The target is a cupin type-2 domain-containing protein from the Colletotrichum spaethianum species complex, possibly a single domain of it: MSSPPQTHDPLPAPRRIITTHNASGQAVLETSIPEPLPKTPLPGADTYLAYTATSIPVPLAADADLATYKSHLPHNVGVAIPGGLVARVVDFPPGGAGAPLHRTETVDTGVVVDGELELFLDSGETAALGKGDVFVQRGTIHGWRNRSESAVARLFVVLTAADMPVVGGKRLEEEITIPDLKAK

The starting design is a 64-residue minibinder: MTKEEERFLRAYKKRLKKFAKEEPDKEVVAKIKKSFLSTLEKFEKRDGGKFESEVFKEIREYLK

Computed backbone of the complex, before any changes:
Amino acid sequence: MSSPPQTHDPLPAPRRIITTHNASGQAVLETSIPEPLPKTPLPGADTYLAYTATSIPVPLAADADLATYKSHLPHNVGVAIPGGLVARVVDFPPGGAGAPLHRTETVDTGVVVDGELELFLDSGETAALGKGDVFVQRGTIHGWRNRSESAVARLFVVLTAADMPVVGGKRLEEEITIPDLKAK
Amino acid sequence: MTKEEERFLRAYKKRLKKFAKEEPDKEVVAKIKKSFLSTLEKFEKRDGGKFESEVFKEIREYLK
């Protein structure tokens, strides 16, 4: 007998655990940034900003990356950061909505954490993903939809800045679908 | 356009209408509407630039 399916109730906000170093160089927990992630609601999704970095390699010295990430938490910094990376948890409520077609100049690597999602491409091709399925999106125009009538779907994704290709004589460019929201 | 695509467009429109009523920053709403219009235009382009679907007409009217 399998576990009951996910209900239409919202999933709890994810916790985010951060590690750092003490003055002796030992690994410790970073405790100044609250572990519950704040939710940023959008029409077809709720998003949680798990981490940001504005350059790769990520500058860990003197907690420079954490200072930058703290400054991003009260804002929606857009989906991607040029030259850097963004990690997000995204919840898609039931009823067939999701994220419209968009492109970021990134490789998006992630996993469906709970529920089921359909990835759809501007070609009309689709892929169905369930819990534990991994995806790698290489700067492609795509959208997400949750086809379940009753269950929330959750994914985790890291969007890493990428050098975009020229295809058919045109460099493939960002097509932004999520606004840059300033802090309240 | 498939039935799944029509379902997505109608469901997203419904959620966008609710979001727009509750979101005080109207520049945010305008950007999301523009993004949604871009999705409609990509479906239309994929379908050869001619689109007679009732869902397209309905959503385009809302986005005016």

The site spans strands and loops of the target. It offers a largely nonpolar surface, made of Leu42, Pro43, the stretch from Pro93 to Leu101, Phe120 and Pro179, bordered by charged residues such as Arg145, Arg147, Glu149 and Glu175. The binder lays two helices against it.

All structures and outcomes here are computed, so each change in binding is a prediction and not a measurement. Every trial edits the incumbent, the best design so far, and is compared with it.

What happens with R7F, near the start of the binder's first helix? Predicted binding is weaker. Arg7 forms a salt bridge with the target's Glu149 and a hydrogen bond to the backbone of Arg147. Phenylalanine can make neither, and lies against the target's Gly95 and Gly96 instead, while the binder's Phe8 and Ala11 lose touch with Ala97. The new packing seems a poor exchange for those polar bonds.

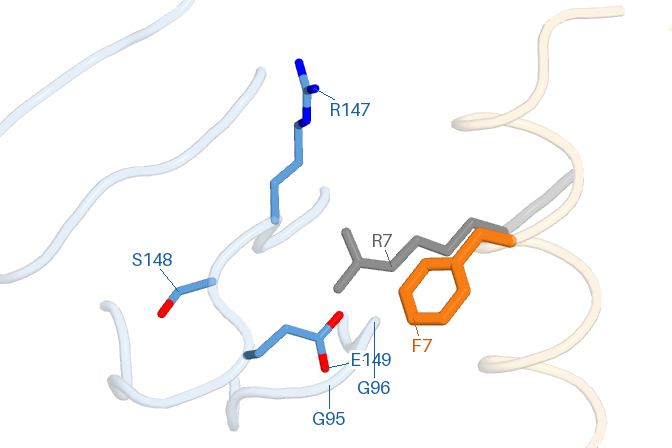
R7F, with the old side chain in gray, the new one in orange and the target's residues, including Gly95, Gly96, Arg147 and Glu149, in blue. These views use one predicted model apiece and draw its polar contacts as dashes; the description keeps to bonds found in a majority of the models.

How does A11V fare, one turn along the helix? It is predicted to be tolerated, with no real gain, so the incumbent stays. Ala11 rests on the target's Gly96 and Ala97, whereas valine touches only Gly96. Nearby, the binder's Arg7 gains a hydrogen bond to the target's backbone and Arg15 loses one. There appears to be room for a slightly larger side chain.

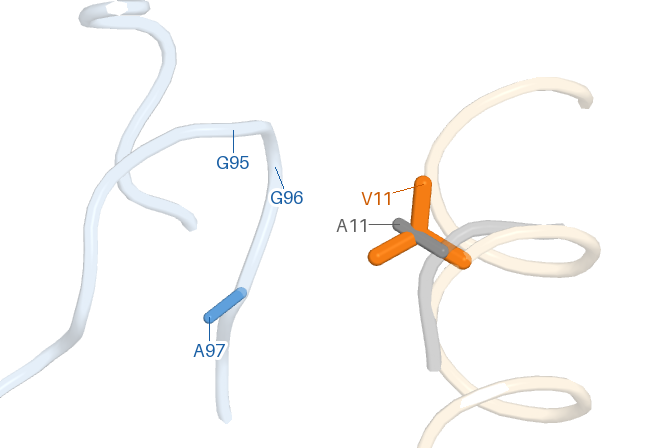
A11V beside the target's Gly95, Gly96 and Ala97.

What does L16F do, further along the first helix? The variant ranks far lower. Leu16 sits against the target's Pro43, but the phenylalanine meets Pro179, and the whole binder takes a different pose. Both side chains are hydrophobic, so the likely trouble is that the larger, flat ring does not fit the original arrangement.

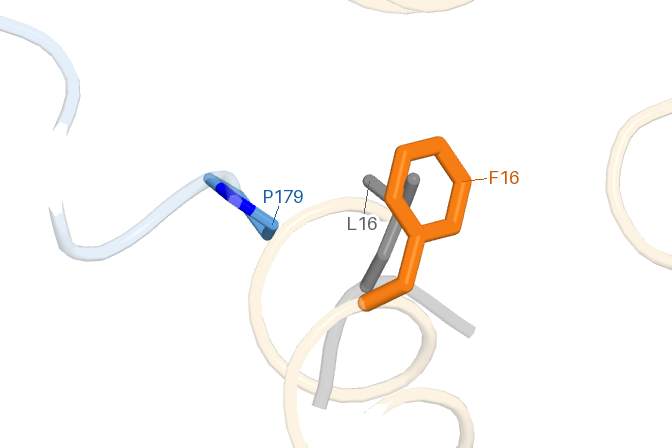
L16F and the target's Pro179, with the old binder laid onto the new pose.

And E5K, near the binder's N-terminus? It is predicted to be severely damaging. Glu5 only grazes the target's Arg145, yet with lysine there the binder cannot be placed with confidence. Reversing the charge would put a positive group near that arginine, so repulsion is a plausible cause.

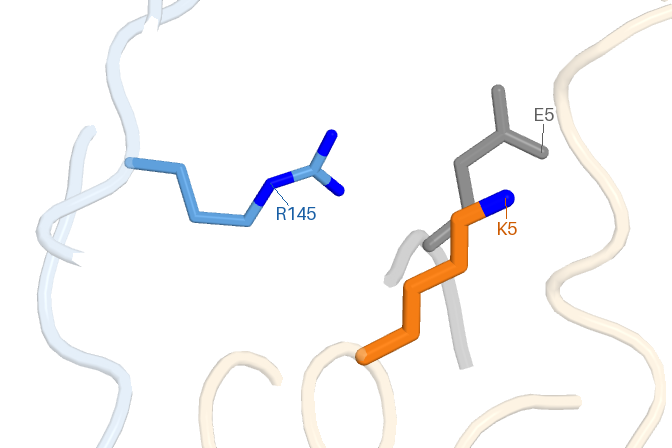
E5K near the target's Arg145.

What comes of L16S? Predicted binding is much weaker, and no reliable pose emerges. Serine is small and polar, and probably cannot cover the target's Pro43 as leucine does. Taken with the phenylalanine result, this suggests that position 16 needs both nonpolar character and a particular size.

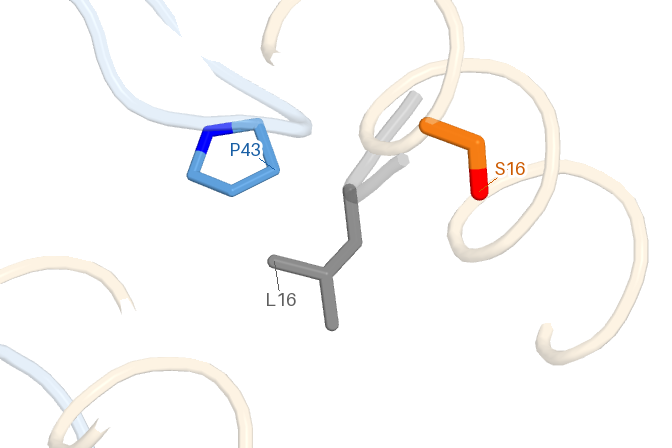
L16S and the target's Pro43, with the variant laid onto the earlier design's pose.

How about F8M, also in the first helix? This variant is expected to be a far weaker binder. Phe8 spreads across the target's Ala97, Gly98, Ala99, Pro100, Phe120 and Arg145, and methionine keeps only Phe120 and Arg145. The salt bridge from the binder's Arg7 to Glu149 disappears too. A slim, flexible chain apparently cannot fill the space that the broad ring occupies.

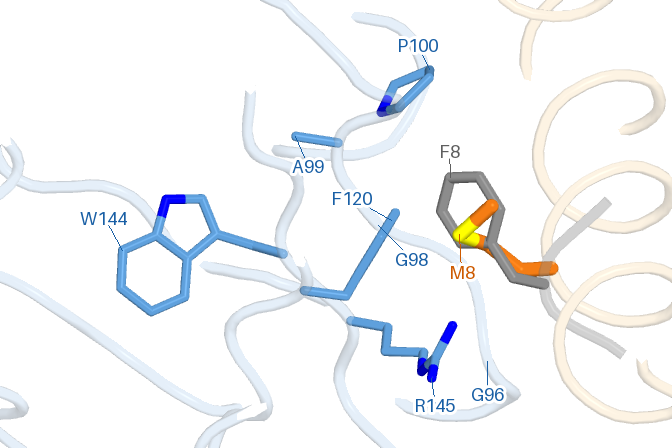
F8M among target residues including Gly98, Ala99, Pro100, Phe120 and Arg145.

Where does R15L leave the design? It ranks far below the incumbent. Arg15 lies along the target's Pro43 and Pro93 and donates a hydrogen bond to the backbone of Pro94. The leucine variant has no dependable pose to inspect. Leucine could in principle pack against proline, so the loss may reflect its shorter reach or the missing polar tip.

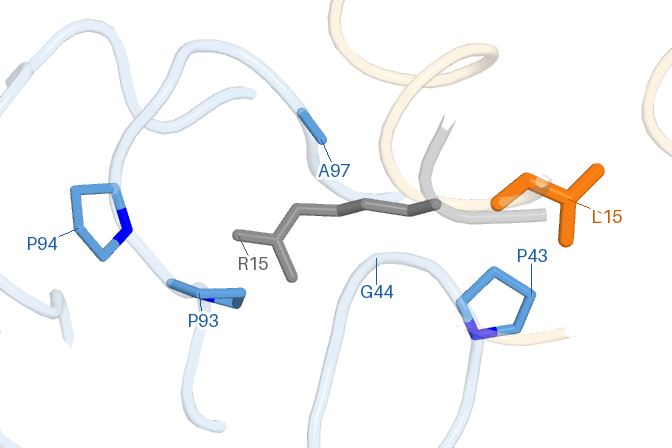
R15L near the target's Pro43, Pro93 and Pro94, with the variant laid onto the earlier design's pose.

What is the effect of Y12A, in the middle of the first helix? It is predicted to be very harmful. Tyr12 contacts the target's Pro43, Gly44 and Pro100, and with alanine in its place the modelled binding mode becomes uncertain. A lone methyl group may leave too little nonpolar bulk here, though this does not show that the ring itself is needed.

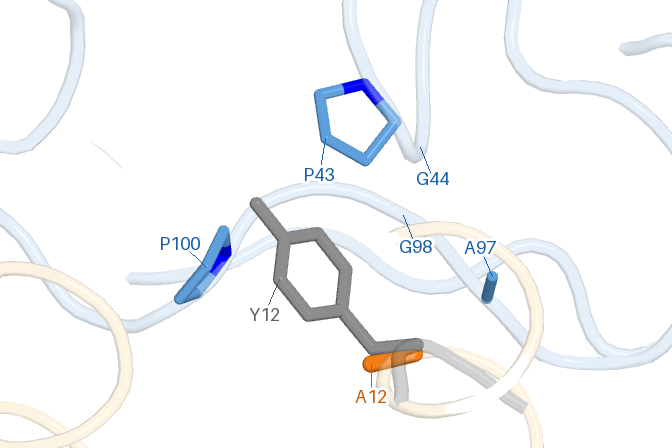
Y12A near the target's Pro43, Gly44 and Pro100, with the variant laid onto the earlier design's pose.

How does E5D turn out? Predicted binding is stronger, and this design becomes the incumbent. Where glutamate hardly reaches the target's Arg145, aspartate forms a salt bridge with it, presumably because the shorter chain positions its carboxylate better. The binder's Lys31 also gains a backbone hydrogen bond to Thr177 and its Arg46 meets Ser123, although Arg15 loses its bond to Pro94. Together with the lysine result, this points to a preference for negative charge at position 5.

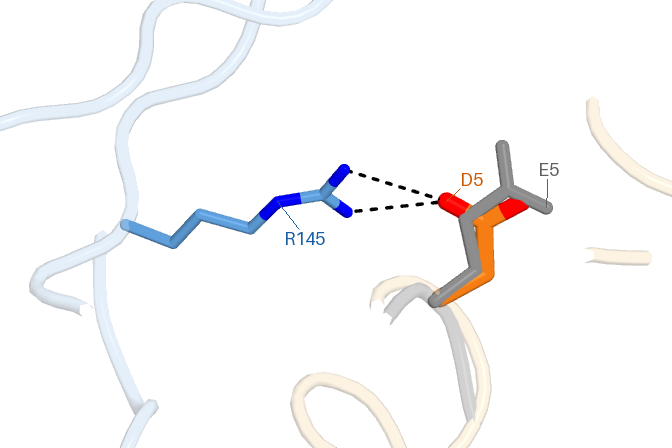
E5D beside the target's Arg145.

What about the same swap next door, E4D? It is predicted to be harmless but no better, and is not kept. Aspartate preserves the salt bridge that Glu4 makes with the target's Arg147, but gives up packing on that residue and comes close to the like-charged Glu118. With the bridge already in place, shortening seems to have little to offer.

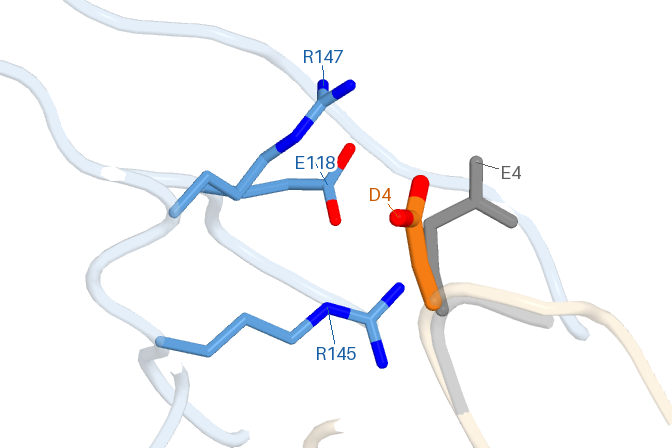
E4D with the target's Glu118, Arg145 and Arg147.

What follows from A11F? The variant ranks lower. The ring keeps alanine's contacts with the target's Gly96 and Ala97 and adds Gly95. However, the binder's Phe8 and Arg15 come away from Ala97, and its Tyr12 from Gly98. A position that accepts valine may be too tight for a ring, which gains contact at its neighbours' expense.

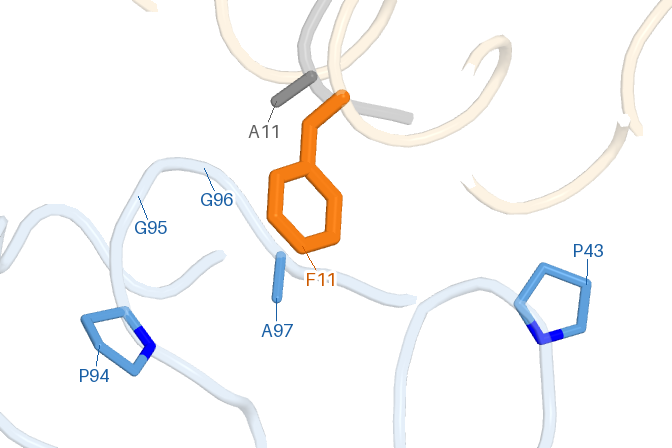
A11F against target residues including Gly95, Gly96 and Ala97.

How does the design respond to E23D, in the loop between the helices? Predicted binding is essentially unchanged, and the incumbent stands. Neither glutamate nor aspartate makes a lasting contact with the target, and the few shifts elsewhere have no evident net effect. That is unsurprising for an edit that keeps the charge and sits off the interface.

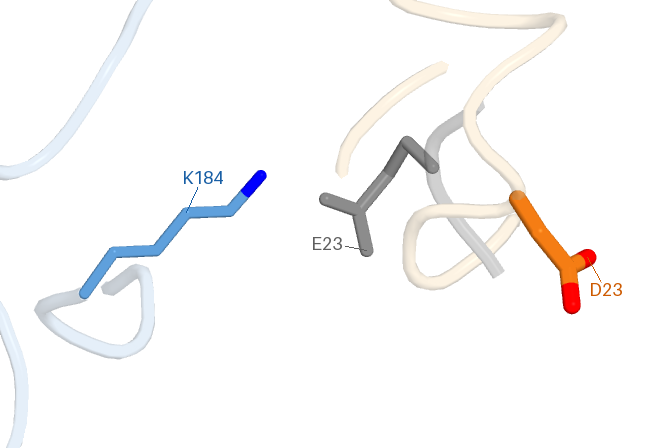
E23D, shown with the target's Lys184.

What does F19R bring, late in the first helix? It is predicted to be damaging. Phe19 covers the target's Leu42 and Pro43. Arginine holds on to Pro43 and adds a hydrogen bond to the backbone of Pro41, but leaves Leu42. On this hydrophobic patch, the new bond probably does not repay the lost nonpolar cover.

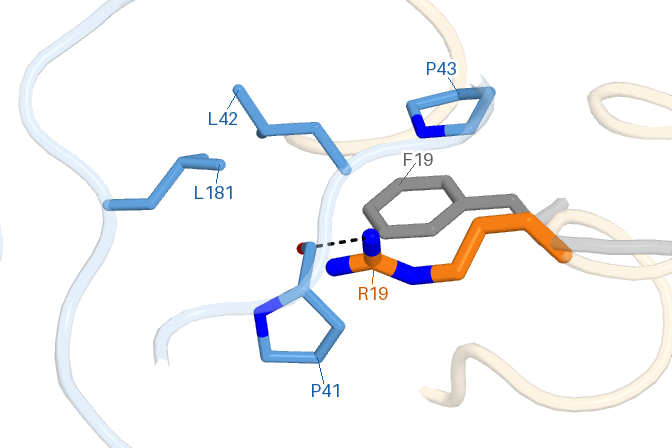
F19R with target residues including Pro41, Leu42 and Pro43.

And T39L, in the second helix? A weaker binder is expected. Thr39 both touches the target's Leu101 and hydrogen-bonds to its backbone. Leucine packs against Pro100 and Leu101 but has no hydroxyl to make that bond, and several contacts elsewhere slip. Even on a nonpolar surface, the exposed backbone seems to favor a polar partner.

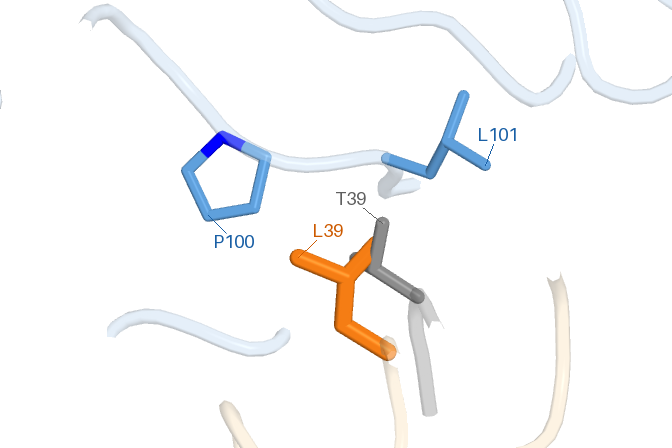
T39L beside the target's Pro100 and Leu101.

What happens with Y12V? It is predicted to be advantageous and becomes the incumbent. Valine gives up tyrosine's contacts with the target's Pro43, Gly44, Gly98 and Pro100, and touches Ala97 instead. The binder's Phe8 also leaves Pro100, but in the second helix Ser35 and Phe36 now rest on that proline, and Ile32 meets Pro179. One reading is that removing the ring lets the second helix settle against the target, while valine retains nonpolar bulk that alanine lacks.

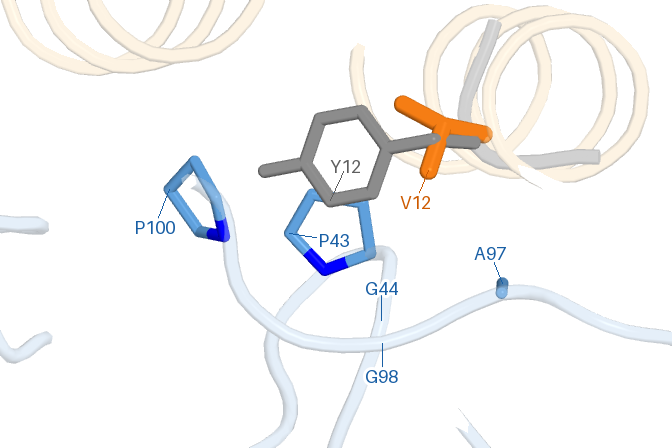
Y12V among the target's Pro43, Gly44, Ala97, Gly98 and Pro100.

The best design overall carries E5D+Y12V. It has a confidently modelled interface and is expected to be a stronger binder than the starting design: MTKEDERFLRAVKKRLKKFAKEEPDKEVVAKIKKSFLSTLEKFEKRDGGKFESEVFKEIREYLK

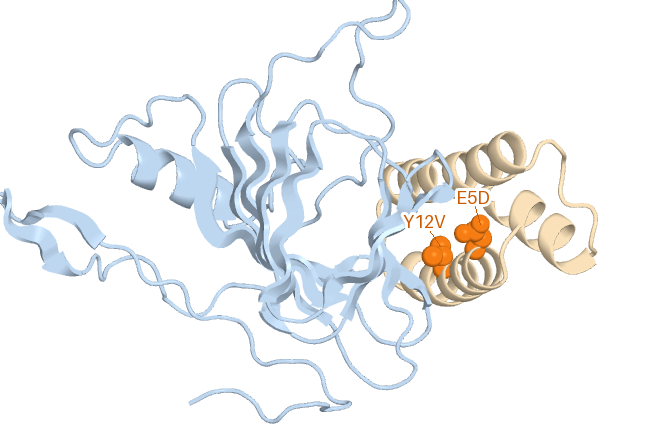
The whole final complex, with the target in pale blue, the binder in pale orange and the side chains that differ from the start as orange spheres.

For this target, the predictions favor a first helix with closely fitted nonpolar side chains: the aromatic Phe8 over the target's Ala97 to Ala99 and Phe120, Leu16 on Pro43, and Phe19 on Leu42 and Pro43. Position 11 suits alanine or valine, and position 12 does best with valine among the residues tried.

Around these, the predictions favor matched polar groups. That means an acid at binder position 4 for the target's Arg147, aspartate at 5 for Arg145, arginine at 7 for Glu149, the long Arg15 along Pro43 and Pro93, and Thr39 for the backbone of Leu101. The binder's Ile32, Phe36, Lys42 and Phe43 also line the modelled interface, but remain untested.

The changes to avoid, by these predictions, are a positive charge at position 5, a bulky ring at 11 or 16, a slimmer chain at 8, a very small one at 12 or 16, arginine at 19, and nonpolar replacements at 7, 15 or 39.